Designing an antibody Fv against ferrous iron transport protein A

Our target was bacterial ferrous iron transport protein A: MEKTLEAFEIGESGRVKSVAGEGKIKRRLFDMGITPGAEILMRKRAPLGDPIEVTVRGYELTLRKTEAACVLMTEVKK

The starting Fv, numbered sequentially along each chain: VH: QVQLVQSGAEVKKPGASVKVSCKAFGYTFTSYYMHWVRQAPGQGLEWVGWININGSKTNYAQKFQGRVTMTRDTSISTAYMELSRLRSDDTAVYYCAREGDVSSALAIWGQGTMVTVSS VL: DIQMTQSPSSVSASVGDRVTIACRASESISDFLNWYQQRPGKAPQLLIYAADDLQSGVPSRFSGSGSGTDFTLTINSLQPEDFATYYCQQYLGRDQTFGGGTKLEIK

Predicted structure:
Amino acid sequence: MEKTLEAFEIGESGRVKSVAGEGKIKRRLFDMGITPGAEILMRKRAPLGDPIEVTVRGYELTLRKTEAACVLMTEVKK
Amino acid sequence: QVQLVQSGAEVKKPGASVKVSCKAFGYTFTSYYMHWVRQAPGQGLEWVGWININGSKTNYAQKFQGRVTMTRDTSISTAYMELSRLRSDDTAVYYCAREGDVSSALAIWGQGTMVTVSS
Amino acid sequence: DIQMTQSPSSVSASVGDRVTIACRASESISDFLNWYQQRPGKAPQLLIYAADDLQSGVPSRFSGSGSGTDFTLTINSLQPEDFATYYCQQYLGRDQTFGGGTKLEIK
């Protein structure tokens, strides 16, 4: 099952399949550890749905909705 | 073809430092995290930490915080782990390990470097 | 800090047997669990990632299962080369801790 990280429900996890886009946003995501193969757990969502907080490689990261929309996830589980 | 080759065994006295190198072959060095894992004689595996793809970020296990430094030199495809203020219970084989192509699990391991700390 | 408890610490079995090894996390780690094999005198080798995904090149007699806190590695039809120590590893926590290991001995 594939979907964007933006679409994750709290408690879902999956693995990064690819990161869409070019330039600064993609580089920032890679620097934060959002790289192909990384496993991500959805933790929290702010009251208005943006930003979200995820765990990757033991770190909690805060992502904007637009950043999370660039991240295609596979093997999604709850 | 893909392999990690580590520096040779070291014998150190308590209080000294050691720097272990891990040279990468056969893959794009700057596309993967590198981890370090150690194993004391007759004991289990112990995670030391990781360094990200370009060295801008590290994450060290709490017990090593303040004593370990991980670096990488992309010009020679080599990762390093330096452990300071050595003590006898730091005696272990130290491994570098690269993440997998489709996972963050440790898919490629170096041969290990024995570090012996004795007075 | 997430603690991993492996059981049993050792097991003796015969070629052809089915062996199961358990790993329990002190808190939920979802499926953030890997399994490794280490033969005597060798570096560890990855067997299973994400609890149940078989690493490329690993024989299909190895399988993983579990989610949350309880995980199992199963070896079907044990072979002589499976004599080794097996480790689980969690990677959800800040420290990516290993279990204490399970030594598998051939009778």
């Amino acid at each position: 099952m594939e979907k964007t990280l933006e679409a994750f429900e709290i408690g879902e996890s999956g693995r990064v399949k690819s990161v869409a886009g070019e330039g600064k946003i993609k580089r920032r995501l890679f620097d934060m550890g959002i790289t192909p193969g990384a496993e991500i757990l959805m933790r929290k969502r702010a009251p208005l749905g943006d930003p979200i907080e995820v765990t990757v490689r033991g770190y909690e990261l805060t992502l904007r909705k637009t950043e999370a929309a660039c991240v295609l996830m596979t093997e999604v589980k709850k | 073809q893909v392999q990690l080759v580590q520096s040779g065994a070291e014998v150190k006295k308590p209080g000294a430092s050691v720097k272990v190198s891990c040279k990468a072959f056969g893959y794009t060095f700057t596309s993967y995290y590198m981890h370090w894992v150690r194993q004391a004689p007759g004991q289990g595996l112990e995670w030391v930490g990781w360094i990200n793809i370009n060295g801008s970020k590290t994450n060290y296990a709490q017990k090593f915080q303040g004593r370990v430094t991980m670096t990488r030199d992309t010009s020679i495809s080599t990762a390093y782990m330096e452990l300071s203020r050595l003590r006898s219970d730091d005696t272990a084989v130290y491994y570098c390990a690269r993440e997998g192509d489709v996972s963050s699990a440790l898919a490629i391991w170096g041969q290990g470097t024995m570090v012996t700390v004795s007075s | 800090d997430i603690q991993m408890t492996q059981s049993p610490s050792s097991v003796s079995a015969s070629v052809g047997d089915r062996v199961t090894i358990a790993c329990r996390a002190s808190e939920s780690i979802s499926d953030f669990l890997n399994w490794y094999q280490q033969r005597p005198g060798k570096a560890p080798q990855l067997l299973i990632y994400a609890a149940d995904d078989l690493q490329s090149g690993v024989p299909s007699r190895f399988s993983g299962s579990g989610s949350g806190t309880d995980f199992t590695l199963t070896i079907n039809s044990l072979q002589p080369e499976d004599f080794a120590t097996y480790y689980c590893q969690q990677y959800l926590g800040r420290d990516q801790t290993f279990g204490g290991g399970t030594k598998l001995e051939i009778k």

All structures and binding effects here were predicted by computation, and experiments might show something different.

The first step, VH E99L/S103M with VL F32Y, gave a far poorer predicted binder. VH E99 had formed a salt bridge with target R57, VH S103 had grazed the surface, and VL F32 had rested against target S13, E39, I40 and L41. The variant could not be placed reliably. Leucine cannot pair with arginine's charge, so the salt bridge was a natural suspect, though only one of several.

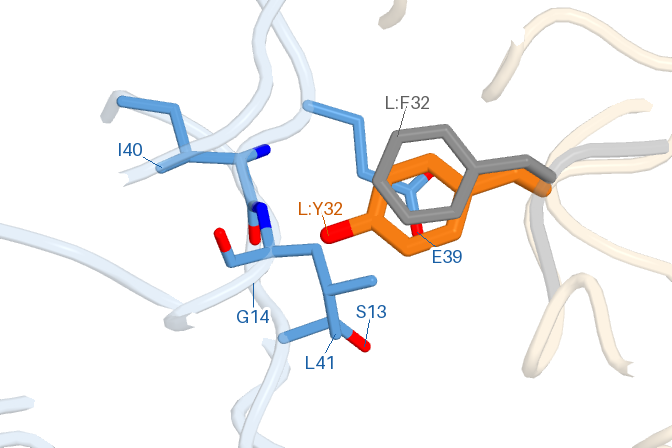
VL F32Y near target E39 and L41, overlaid on the earlier pose, with the old side chain gray, the new one orange and target residues blue. Each close-up shows one of several predicted models, with close polar atoms joined by dashes; the discussion ignores those that don't recur across predictions.

With VH Y33P/S103F and VL D31H, predicted affinity decreased sharply. VH Y33 had lain against target G33 and R57, and VL D31 had paired with target K77. No dependable complex emerged. Proline removed an aromatic ring and may also have distorted CDR-H1.

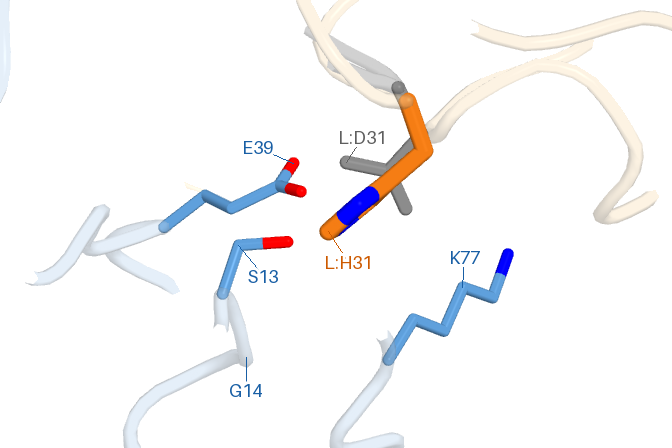
VL D31H near target E39 and K77, overlaid on the earlier pose.

Next came VH S104Q with VL D31H/L92F, and predicted affinity increased. In CDR-H3, VH S104 had made a backbone hydrogen bond with target G37; the longer glutamine lay against target A38 and E39 and bonded to the latter's backbone. In CDR-L1, histidine gave up the salt bridge to target K77 but hydrogen-bonded to target E39, where aspartate had put two negative charges close together. Relieving that repulsion plausibly helped. VL F92 made only light contact, whereas leucine had packed against target L41 and T55. All three mutations entered the baseline.

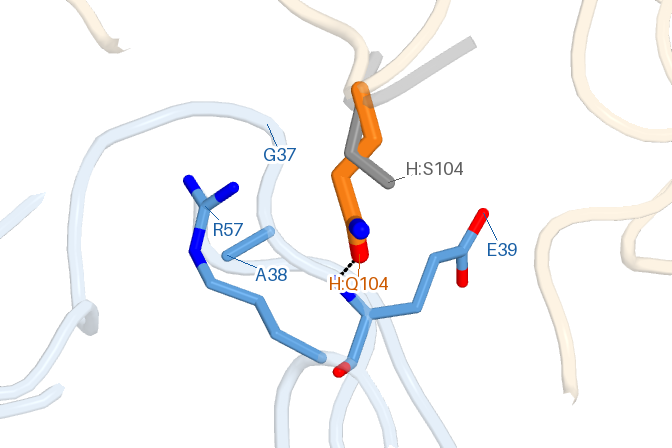
VH S104Q beside target G37, A38, E39 and R57.

VH Y33V/I53F with VL H31G made a much poorer predicted binder than this new baseline. It removed the ring lying on target R57 and the histidine bonded to target E39, and enlarged the side chain touching target F30. Without a trustworthy pose, the new contacts were unknown.

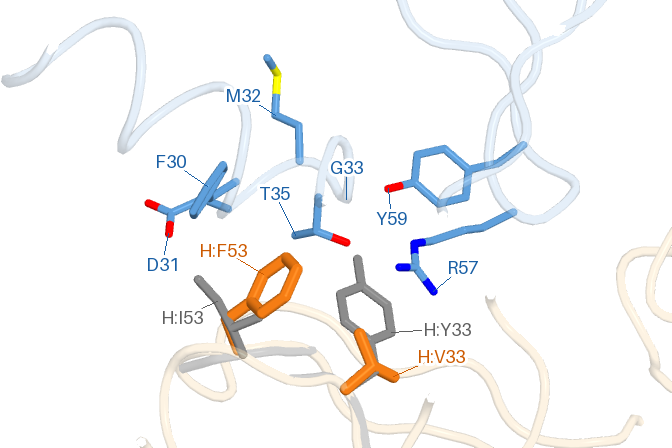
VH Y33V/I53F near target F30, G33 and R57, overlaid on the earlier pose.

After VH I53L/D101I with VL H31Q, predicted affinity decreased greatly. VH L53 still met target F30, and VH I101, like the aspartate, only brushed target P36. The clearest change was at VL 31, whose hydrogen bond moved from target E39 to K77, suggesting that the glutamate was the more useful partner.

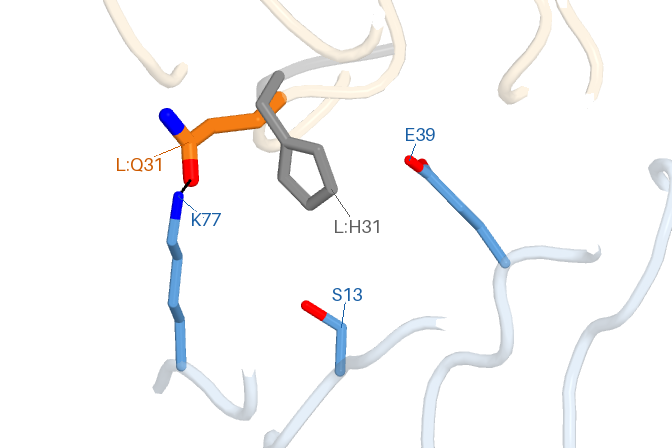
VL H31Q with target S13, E39 and K77.

The following step, VH M34I with VL S30F, produced a better predicted binder. VL S30 had made no lasting contact, but phenylalanine reached target L41, a sensible hydrophobic pairing. VH 34 had no stable contact before or after, so any contribution was probably indirect. Elsewhere, VH Y33 gained a hydrogen bond to target R57, while VH N52 and N54 lost theirs to target D31. Both mutations were carried forward.

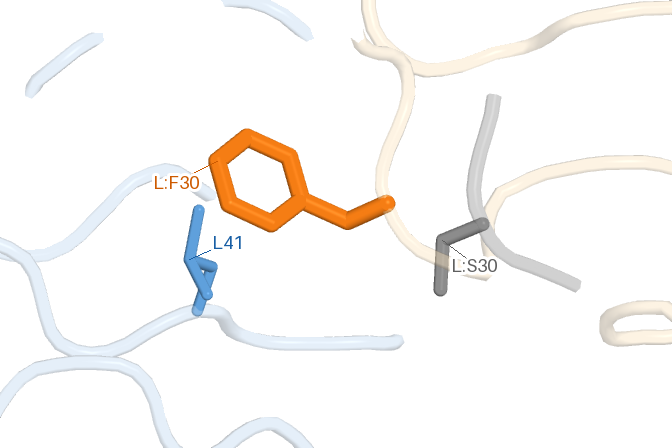
VL S30F beside target L41.

Predicted affinity decreased steeply with VH N52K/Q104D and VL Y91V. VH N52 had only skimmed target D31, but VH Q104 and VL Y91 had both hydrogen-bonded to target E39. The variant had no convincing pose, perhaps because it brought an acid near that glutamate while removing the tyrosine's hydroxyl.

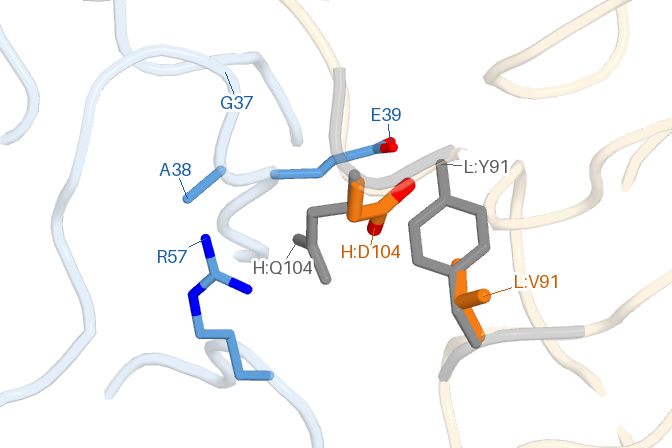
VH Q104D and VL Y91V near target A38, E39 and R57, overlaid on the earlier pose.

VH N59L with VL F32G/Y91L was also a far poorer predicted binder. Both VL rings had pressed against target E39, and their smaller replacements scarcely reached it, while VH 59 stayed peripheral. Lost packing and hydrogen bonding around the glutamate were a likely cost, and bonds to target K77 disappeared too.

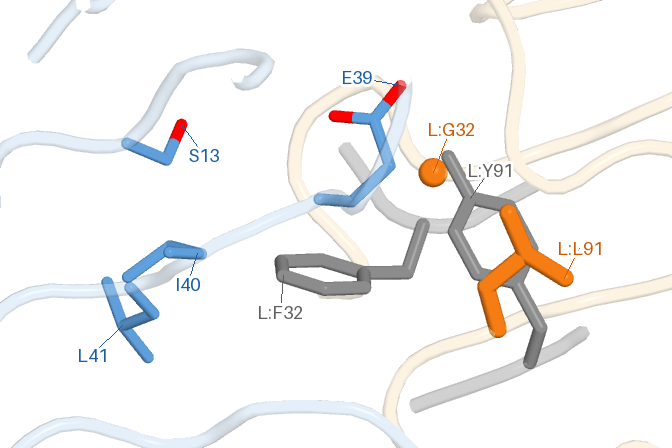
VL F32G/Y91L with target S13, E39, I40 and L41.

Combining VH S103F with VL F92L/D95Q brought a large decrease in predicted affinity. In the baseline, VL F92 had settled against target L41 and T55, VL D95 had no regular partner, and VH S103 lay just within reach of target R15 and G37. The new pose was uncertain. Phenylalanine may have been too bulky for the serine's place.

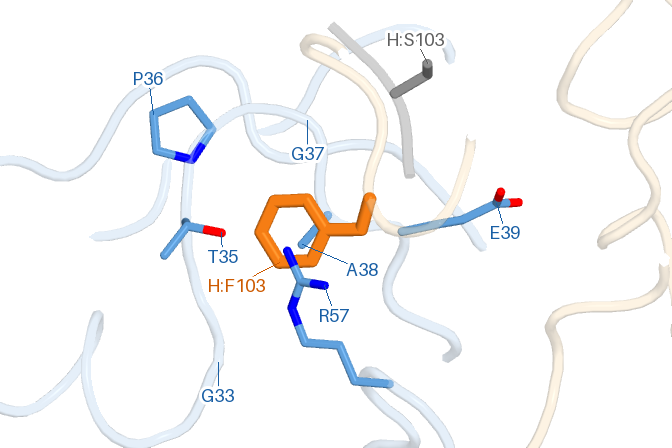
VH S103F near target P36 and G37, overlaid on the earlier pose.

Then VH S103G with VL G93N/R94M yielded a much poorer predicted binder. VL R94 had leaned on target Y59, and VL G93 had grazed target G58. No reliable pose was found. Adding one glycine and removing another could have reshaped both CDR3 loops.

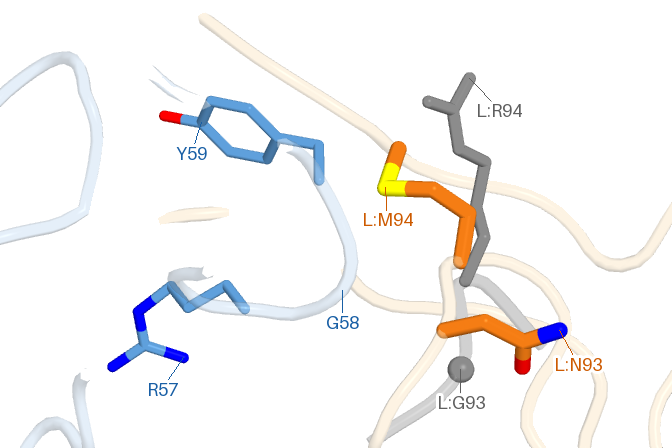
VL G93N/R94M with target R57, G58 and Y59.

For VH N59D with VL F32M/D53F, predicted affinity decreased markedly. VH D59 gained a hydrogen bond to target Y59, and VL M32 kept contact with target E39, though not L41. However, VL D53 had formed salt bridges with target R15 and K77, whereas phenylalanine merely rested on target E75. Losing those charge pairs may have outweighed the new bond.

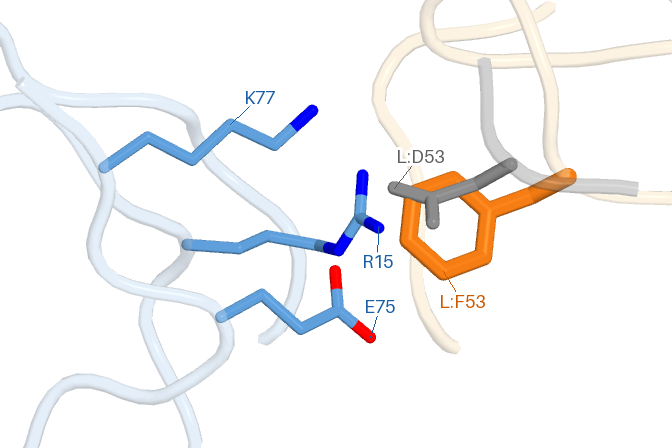
VL D53F among target R15, E75 and K77.

A far poorer predicted binder also came from VH W50Q/N59K with VL G93Q. The original residues had only lightly touched the target stretch from R57 to Y59, and the variant could not be positioned with confidence. The contacts did not explain so large a loss.

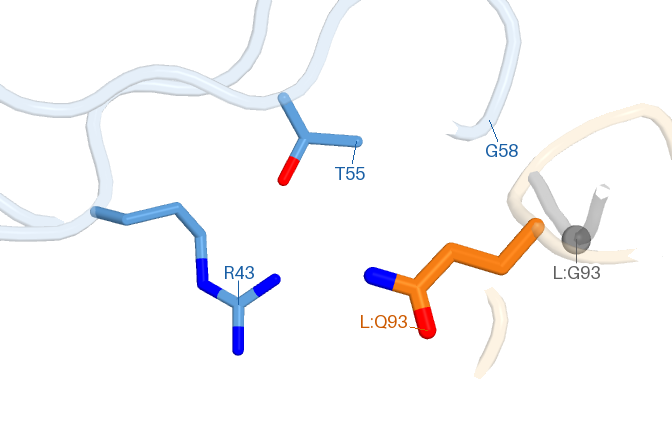
VL G93Q near target R43, T55 and G58, overlaid on the earlier pose.

With VH I53P and VL F32L/D52S, predicted affinity increased. In CDR-H2, proline kept isoleucine's contact with target F30 and added target D31. VL L32 stayed on target E39 but released L41, and VL S52 gave up a salt bridge to target K77. Meanwhile, VH S31 met target F30, and VH Y33 switched its hydrogen bond from target R57 to the backbone of target G33. A closer VH fit around this helix may have repaid the losses, although no mutation was tested alone. All three joined the baseline.

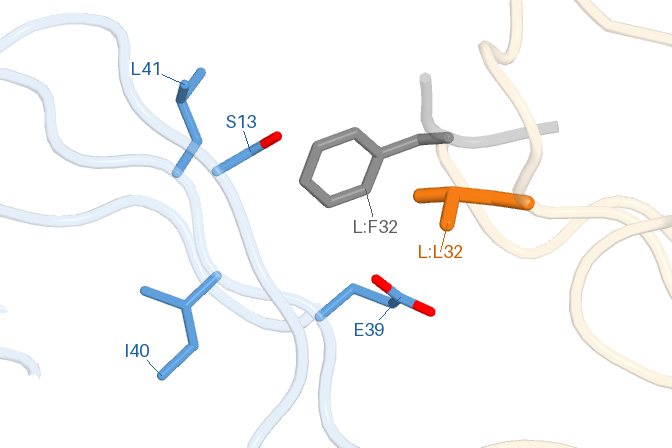
VL F32L with target S13, E39, I40 and L41.

VH S31R/Q104Y decreased predicted affinity substantially. Arginine lost the serine's contact with target F30. Tyrosine kept the bond to the target E39 backbone but left A38. The pose shifted, and VH Y33 came away from target G33 and T35, so the larger side chains seemed to have disturbed the fit.

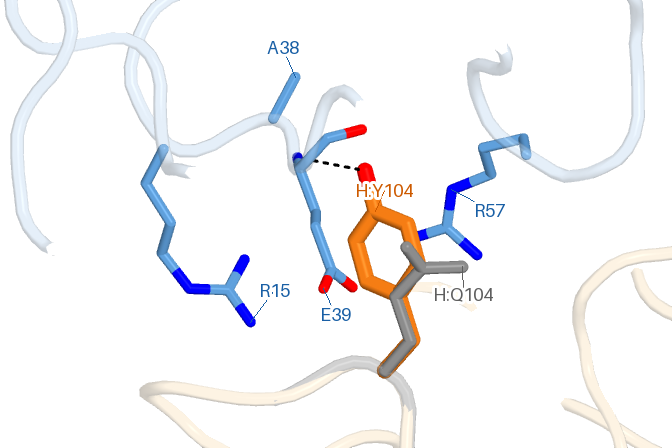
VH Q104Y near target A38, E39 and R57, with the old binder overlaid on the new pose.

In CDR-L3, VL F92H/R94D gave a much poorer predicted binder. Either ring at VL 92 only brushed target G58, but the short aspartate lost the contact that arginine's long side chain had made with target Y59, a plausible cause. VH P53 also lost touch with target D31.

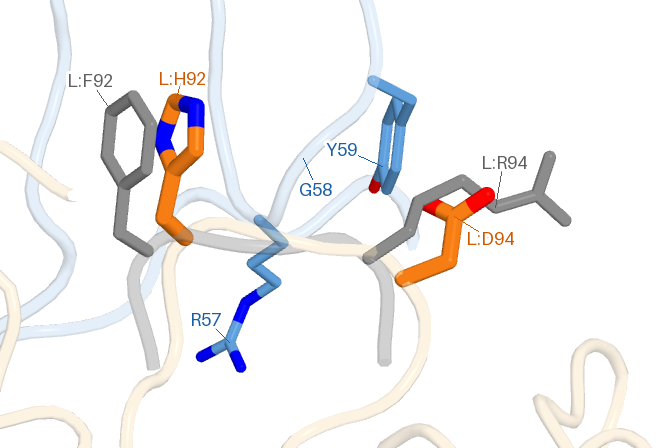
VL F92H/R94D beside target R57, G58 and Y59.

Predicted affinity decreased strongly after VH S103D with VL L32I. VH 103 still grazed target P36 and G37, and VL 32 still lay against target E39. VH P53 left target D31, and VL D53 came near the like-charged target E75, but these modest changes did not fully account for the result.

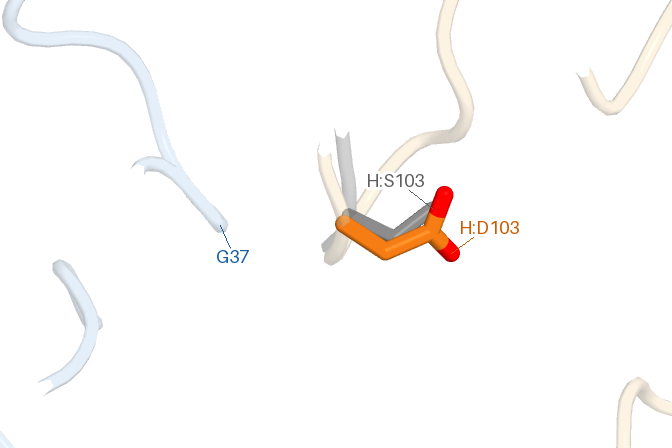
VH S103D beside target G37.

The best design overall carried VH M34I/I53P/S104Q and VL S30F/D31H/F32L/D52S/L92F. It was a far better predicted binder than the start, with a confidently modelled interface.

Its sequence was: VH: QVQLVQSGAEVKKPGASVKVSCKAFGYTFTSYYIHWVRQAPGQGLEWVGWINPNGSKTNYAQKFQGRVTMTRDTSISTAYMELSRLRSDDTAVYYCAREGDVSQALAIWGQGTMVTVSS VL: DIQMTQSPSSVSASVGDRVTIACRASESIFHLLNWYQQRPGKAPQLLIYAASDLQSGVPSRFSGSGSGTDFTLTINSLQPEDFATYYCQQYFGRDQTFGGGTKLEIK

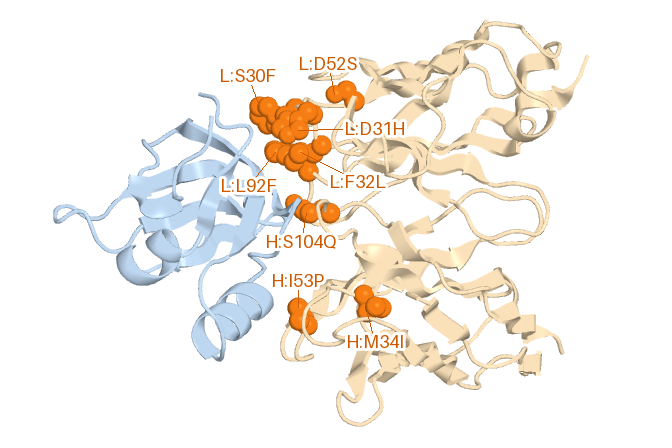
The final complex, with the target pale blue, the binder pale orange and side chains that differ from the start as orange spheres.

So what did this target want? The predictions favored surrounding target E39 with hydrogen-bond donors and packing partners: histidine at VL 31, leucine at VL 32 and glutamine at VH 104. They favored acids facing the target's arginines, VH E99 for R57 and VL D53 for R15. Around target F30 and D31, they favored compact residues, with VH S31 and P53 packing and VH N52 and N54 hydrogen-bonding. Larger side chains suited the neighboring surface, with VH Y33 over target G33, T35 and R57, and VH W50, VH K57 and VL R94 against target Y59.

The predictions disfavored placing acids near target E39, stripping away its packing partners, replacing the arginine-paired acids with hydrophobic residues, and enlarging VH S31 and Q104. Every variant that changed VH S103 also fared badly. Because mutations always came in groups, these preferences were inferences from combinations, and none was established for a single residue.